# Tuning a minibinder against a Nudix hydrolase domain

The target is a Nudix hydrolase domain-containing protein from Planctomycetota.

Target sequence: MNELSHRIKVFVFRMREARPDYLLLRGAQGLESFWGPVHGPVGFGEQLESAIQREVKDDVGIARPLDVIDLRMPARWVVGDEEIIEWAYGFRALDAGEQLELDGRWSAFRWAGFSEAYPALELENDRAAIARLHSLLGAA

Starting binder: SNNKFGGEYLDPEETGLHLYVLALGKILADVVEWKKKGYSKEEILKEAEKALKELKEKYKEDVPEESFKKYKKEFRKKVKEELQ

Co-folded model of the target and the binder:
Amino acid sequence: MNELSHRIKVFVFRMREARPDYLLLRGAQGLESFWGPVHGPVGFGEQLESAIQREVKDDVGIARPLDVIDLRMPARWVVGDEEIIEWAYGFRALDAGEQLELDGRWSAFRWAGFSEAYPALELENDRAAIARLHSLLGAA
Amino acid sequence: SNNKFGGEYLDPEETGLHLYVLALGKILADVVEWKKKGYSKEEILKEAEKALKELKEKYKEDVPEESFKKYKKEFRKKVKEELQ
């Protein structure tokens, strides 16, 4: 019997000169450090919107989004006896300068435009998600 | 599409079902909180059933009726066990 859990992944972005600027985080774990979005677990009884705000605040110190965008790309992962449903979102942050309160589990961060962010992401699902977010932001 | 580097994407019915089940978990968490606040079993059951009806209306276009029946039954069992 598989244990089922939920996770979120959240592409934090800001708008600079009408162009999105994406936040990438790098893990503190040496051999497994990859550039990626904010991510974390959804607690029992926790709404997805609450998990998104909590995780972004905890990881990078940004408490309130200007907007939250459902990327409509939930995915199922099976790892051993565990099944994970991962929900993907965009999180529009106020552009408040270059500094972040980075949680200790992250070793580095950077803001990057799409042409830099897309190839920096190692996982295919992360690249697909940021591309969909970018399309949603640019289609207007 | 299941592959070695990514998960398999959910279709709309699977998406709606998982969202529905997540929301049922929220209602169950609310039941626990209402019990702590001292509401009666009858008051809690009434409010949980109201929330359950509202939730079905929200997801009715994506979730099959048979799935609603299954998860409502499981939810009601969990609420009853919590209120014992």

Every structure and every effect on binding here is a computed estimate, plausible perhaps, but not measured.

## The first helix and the opening loop

Problem: G25, in the binder's first helix, only grazes target loop residues F44 and G45. Is G25N likely to hurt the interaction?

Solution: No, it is predicted to help. N25 rests against target F44, probably filling space that glycine leaves empty. This candidate becomes the reference, the design each candidate is built on and compared with until a better one replaces it.

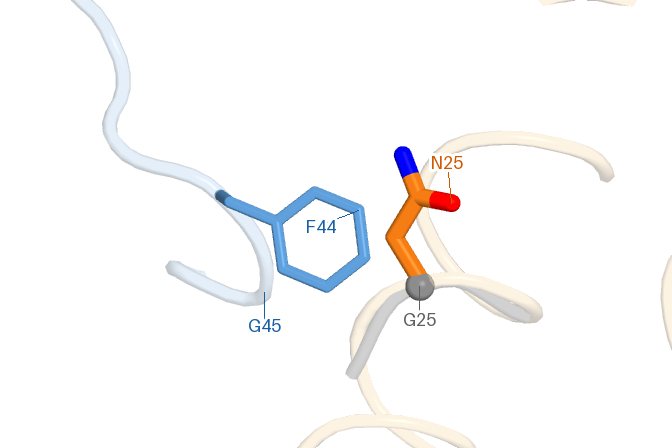
G25N beside target F44 and G45, with the old side chain gray, the new one orange and target residues blue. Each close-up shows one of several predicted models, with close polar atoms joined by dashes; the text follows the consensus of the predictions, so the two can differ.

Problem: In the binder's opening loop, Y9 lies against target M73 and A75. Binder L10 touches target P74, A75, R76 and I85, sharing a backbone hydrogen bond with P74. Should we worry about Y9W with L10D?

Solution: Yes, predicted binding is far worse, and the candidate has no reliable placement. Burying a charge in leucine's largely nonpolar site is a plausible cause, though the bulkier tryptophan may contribute.

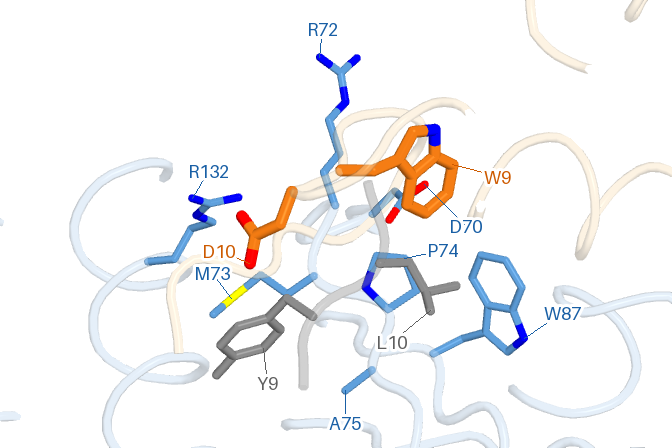
Y9W and L10D overlaid on the reference pose, with target residues including M73, P74, A75 and W87.

Problem: Binder loop residue N3 brushes target E124. Is N3A an improvement?

Solution: No, it is predicted to be on par. A3 only skims target L123 and E124, suggesting that the amide contributes little.

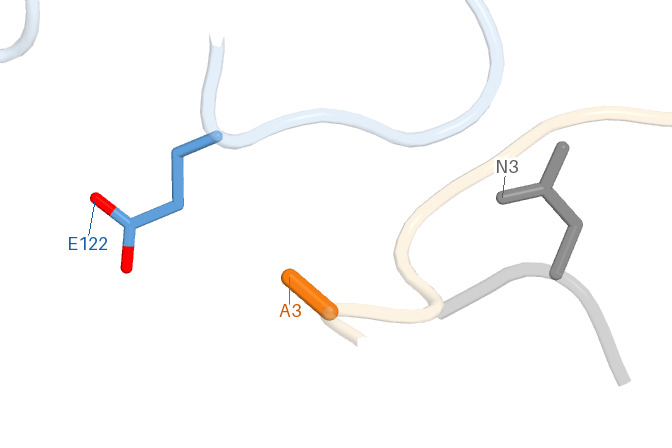
N3A near target E122, with the old binder overlaid on the new pose.

Problem: Binder N25 leans on target F44. Would the N25H candidate bind less well?

Solution: No, about as well in the prediction. Histidine also meets target F44, so either side chain seems able to cover that ring. The reference keeps N25.

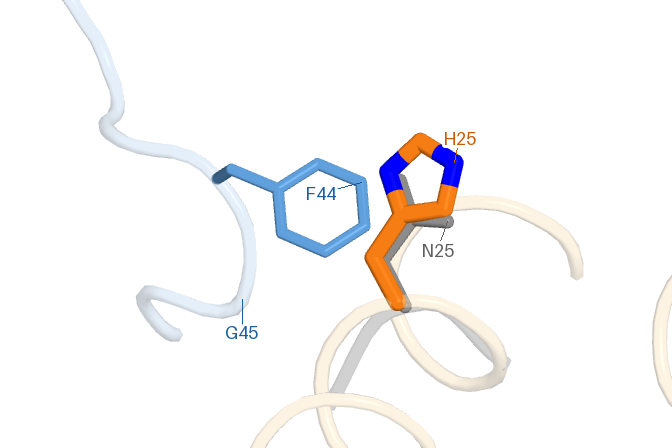
N25H beside target F44 and G45.

## The second helix

Problem: L45, in the binder's second helix, has no lasting contact with the target. Would L45K help or hurt?

Solution: Neither, as modelled. Lysine also stays out of the interface, which probably explains why its charge matters little.

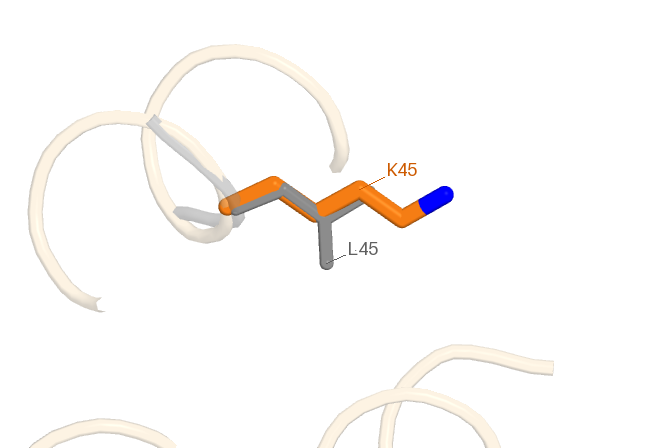
L45K, with no target residue near enough to draw.

## Around target R76 and along the first helix

Problem: Binder loop residue E8 pairs its backbone with that of target R76, while first-helix E14 forms a salt bridge to the same arginine. Are E8D and E14D together likely to hurt?

Solution: Yes, predicted binding weakens. D8 keeps the backbone bond and gains a salt bridge to target R76, but D14 loses steady contact. Aspartate may be too short at position 14, although the pair does not isolate that effect.

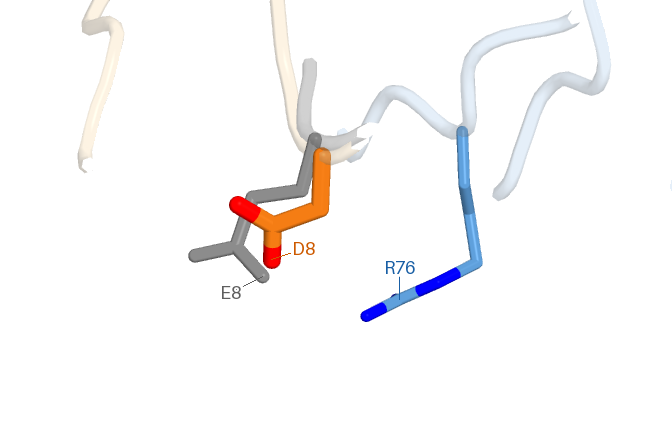
E8D beside target R76.

Problem: Binder L10 nestles among target P74, A75, R76 and I85, and first-helix L28 touches target F44. Is L10W with L28V cause for concern?

Solution: Yes, binding is predicted to worsen sharply, and no dependable bound arrangement emerges. Tryptophan may overfill the leucine site, valine may fall short of target F44, or both.

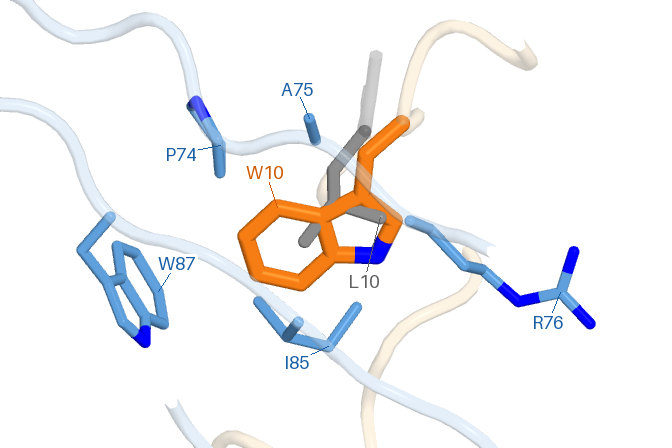
L10W among target P74, A75, R76, I85 and W87.

Problem: Binder E8 bonds to the backbone of target R76, and L10 fills the neighboring site by target P74 and I85. Does E8D with L10F improve on the reference?

Solution: No, it is a large predicted step backward, leaving the binder's position uncertain. D8 is compatible with a defined pose in an earlier candidate, so suspicion falls on the rigid phenylalanine ring.

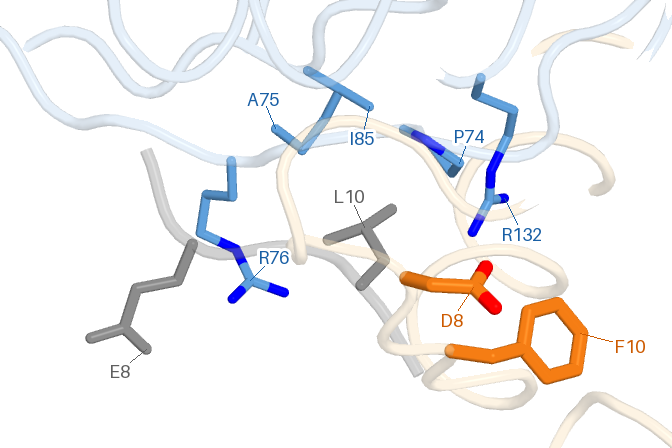
L10F and E8D overlaid on the reference pose, with target P74, A75, R76, I85 and R132.

Problem: Binder N3 grazes target E124, and first-helix V21 makes no sustained contact. Would a candidate with N3A and V21I bind less well?

Solution: No, it is expected to bind better. A3 only brushes target L123, while I21 reaches L4 on a target strand. Since N3A alone changes little, isoleucine's added nonpolar reach is the likely reason. Both substitutions enter the reference.

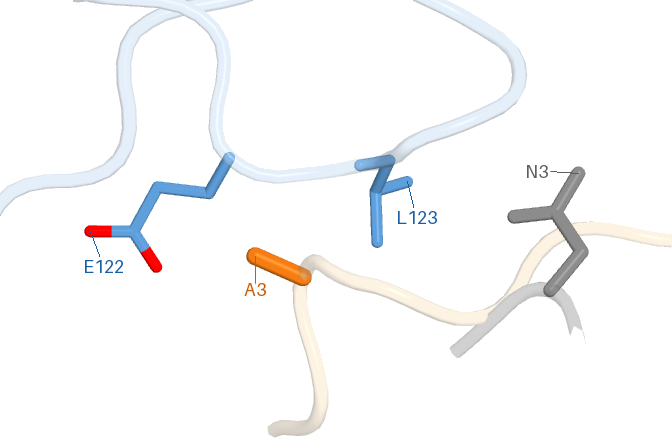
N3A near target E122 and L123, with the old binder overlaid on the new pose.

Problem: S1, at the binder's tip, skims target F34, and first-helix K26 lies along target G45 and Q47. Would S1Y with K26W help or hurt?

Solution: Hurt, and badly, in the prediction. Y1 touches and hydrogen-bonds to target R7, but W26 keeps only target Q47, and binder G6 loses its backbone hydrogen bond to target N125. Tyrosine may pull the loop aside, or tryptophan may fit poorly where flexible lysine sits.

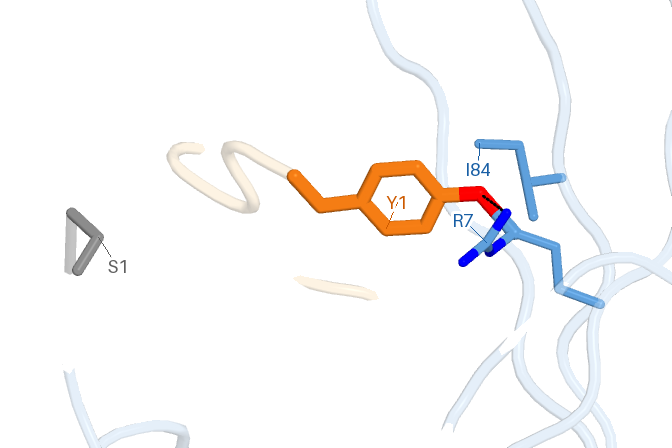
S1Y near target R7 and I84, with the old binder overlaid on the new pose.

Problem: Binder E8 holds target R76 backbone to backbone. Is E8I likely to damage the interaction?

Solution: No, predicted binding stays about the same. I8 keeps that bond, although binder G6 loses its link to target N125. Position 8 appears to work mainly through its backbone.

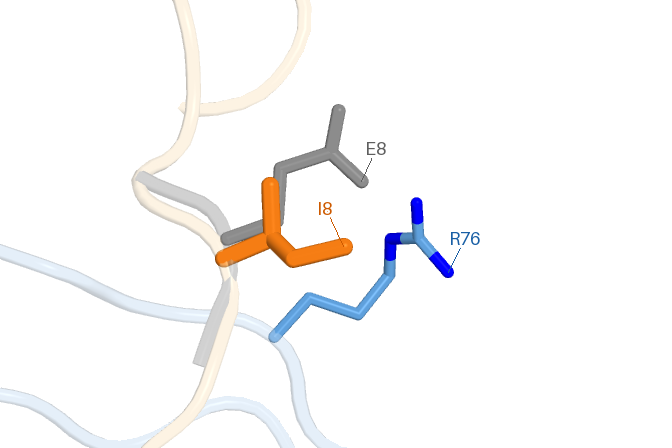
E8I beside target R76.

Problem: In the binder's first helix, E14 pairs with the charge of target R76, and A29 touches target F44. Should E14P with A29F worry us?

Solution: Yes, computed binding is much worse, with no trustworthy pose. Proline removes the charge and may distort the helix, while phenylalanine may crowd target F44. Their effects cannot be separated here.

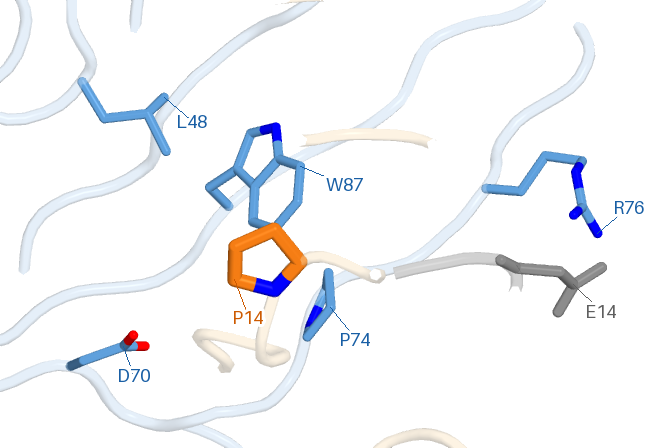
E14P overlaid on the reference pose, with target L48, D70, P74, R76 and W87.

Problem: Binder E14 has its salt bridge to target R76. Is E14N alone an improvement?

Solution: No, it is a major predicted setback. N14 makes no stable contact and the binder shifts, parting its L10 from target P74 and I85 as packing partners and breaking the bond from its G6 to target N125. Glutamate's combination of reach and charge probably helps hold this region in place.

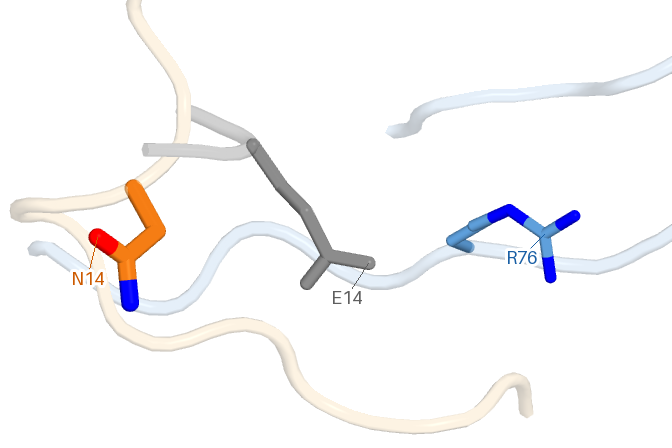
E14N beside target R76.

Problem: The backbone of binder loop residue G6 bonds to target N125, and binder K26 contacts target G45 and Q47. Would G6A with K26R bind less well?

Solution: No, about equally well as modelled. A6 merely grazes target W77, E124 and N125, while R26 hydrogen-bonds to the backbone of target G45. Gain and loss may cancel, or both may be minor.

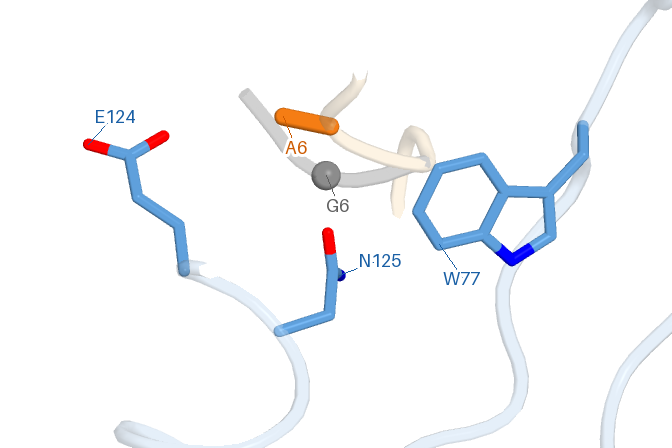
G6A near target W77, E124 and N125.

## The target's strands and F44 loop

Problem: Binder E8 bonds to the backbone of target R76, and first-helix L22 sits among target H6, L48 and W87. Would E8Q with L22I help or hurt?

Solution: It is predicted to hurt greatly, and no convincing placement remains. Because position 8 tolerates isoleucine, L22I is the likelier cause: branching nearer the backbone may spoil the fit.

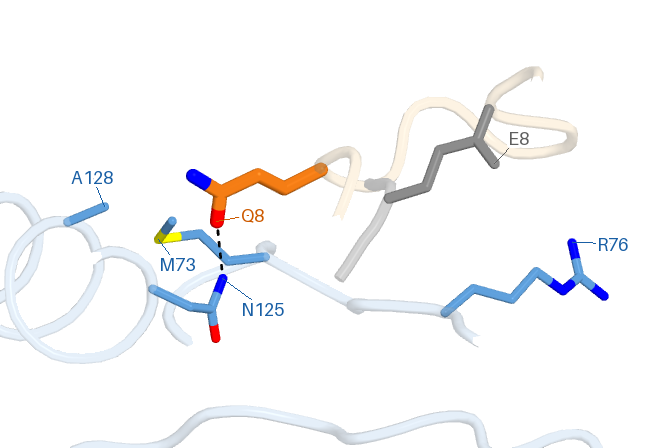
E8Q with target M73, R76, N125 and A128.

Problem: H18, in the binder's first helix, touches target strand residues L4, H6, I85 and W87. Is H18Q likely to hurt?

Solution: No, the modelled interaction is about as good. Q18 retains target I85 and W87, while binder I21 lets go of target L4 and binder G6 loses its bond to target N125. The contacts do not explain why these losses cost so little.

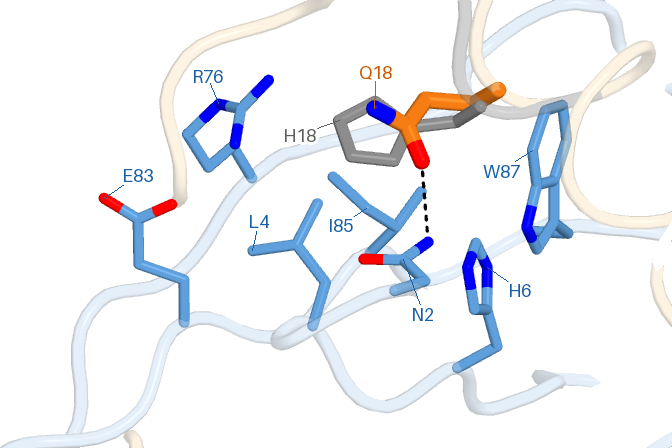
H18Q among target residues including L4, H6, I85 and W87.

Problem: In the same helix, I27 has no steady partner on the target, and A29 rests on target F44. Should we be wary of I27A with A29G?

Solution: No, binding is predicted to improve. A27 stays off the interface, and G29 only skims target F44 and G45. Binder H18 trades packing against target H6 for a hydrogen bond, binder I21 also reaches H6, and binder N25 bonds to the backbone of target G43. Smaller side chains may let the helix settle more snugly, though neither substitution can claim the credit alone. Both join the reference.

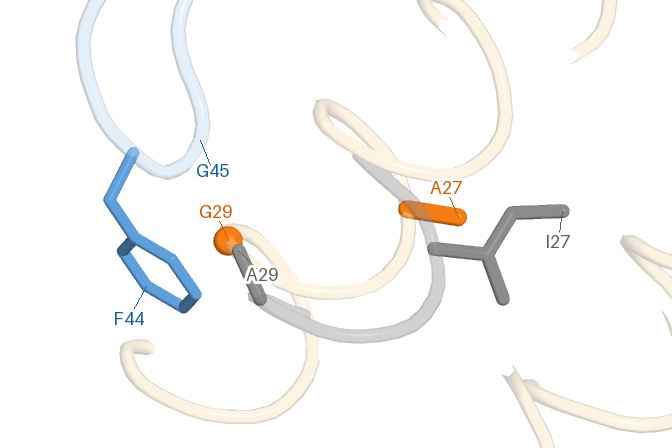
A29G and I27A, with target F44 and G45.

## The rim near target W77

Problem: Binder loop residue K4 brushes target W77 and L123, and second-helix E61 has no persistent contact. Is K4P with E61D an improvement?

Solution: No, predicted binding is level with the reference. P4 grazes target W77, binder A3 now leans on that ring, and D61 remains uninvolved. These peripheral changes seem to matter little, and neither is kept.

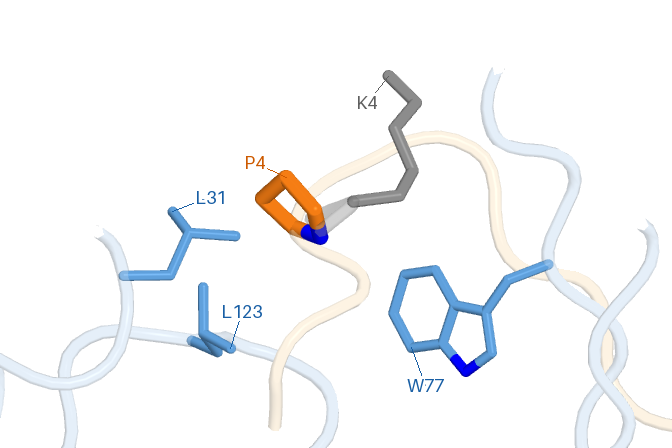
K4P near target L31, W77 and L123.

## The whole interface

The best design carries N3A, V21I, G25N, I27A and A29G. Its interface is confidently modelled, and it is predicted to bind far better than the starting binder.

Final binder: SNAKFGGEYLDPEETGLHLYILALNKALGDVVEWKKKGYSKEEILKEAEKALKELKEKYKEDVPEESFKKYKKEFRKKVKEELQ

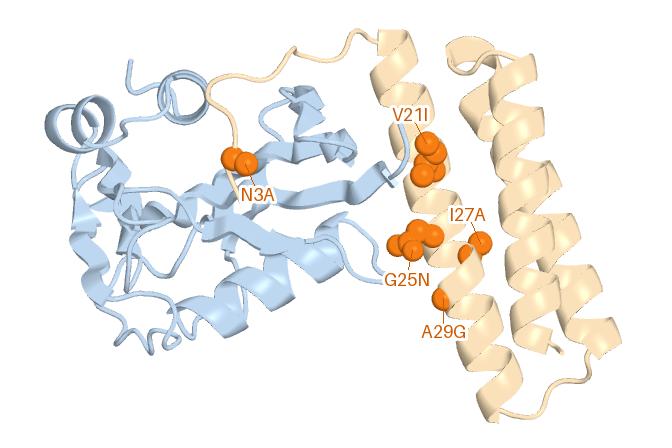
The final complex, with the target pale blue, the binder pale orange and side chains that differ from the start as orange spheres.

The predictions favor a loop and a helix working together. In the binder's loop, Y9 covers target M73 and A75 and bonds to target N125, while positions 8 and 10 pair with the target's backbone. Position 8 tolerates a different side chain, but position 10 appears to want leucine. Glutamate is preferred at 14, although its salt bridge is not among the final contacts.

Along the helix, binder T15, H18, L19 and L22 gather around target W87, with leucine favored at 22 and glutamine tolerated at 18. Isoleucine at 21 reaches target L4 and H6. Target F44 is met by binder L28, V32 and asparagine or histidine at 25. A long cationic side chain suits 26, and small residues are favored jointly at 27 and 29.

The predictions argue against shortening or neutralizing binder E14. On the less direct evidence of paired substitutions, they also discourage aspartate or aromatic rings at 10, isoleucine at 22, and bulky rings at 26 or 29.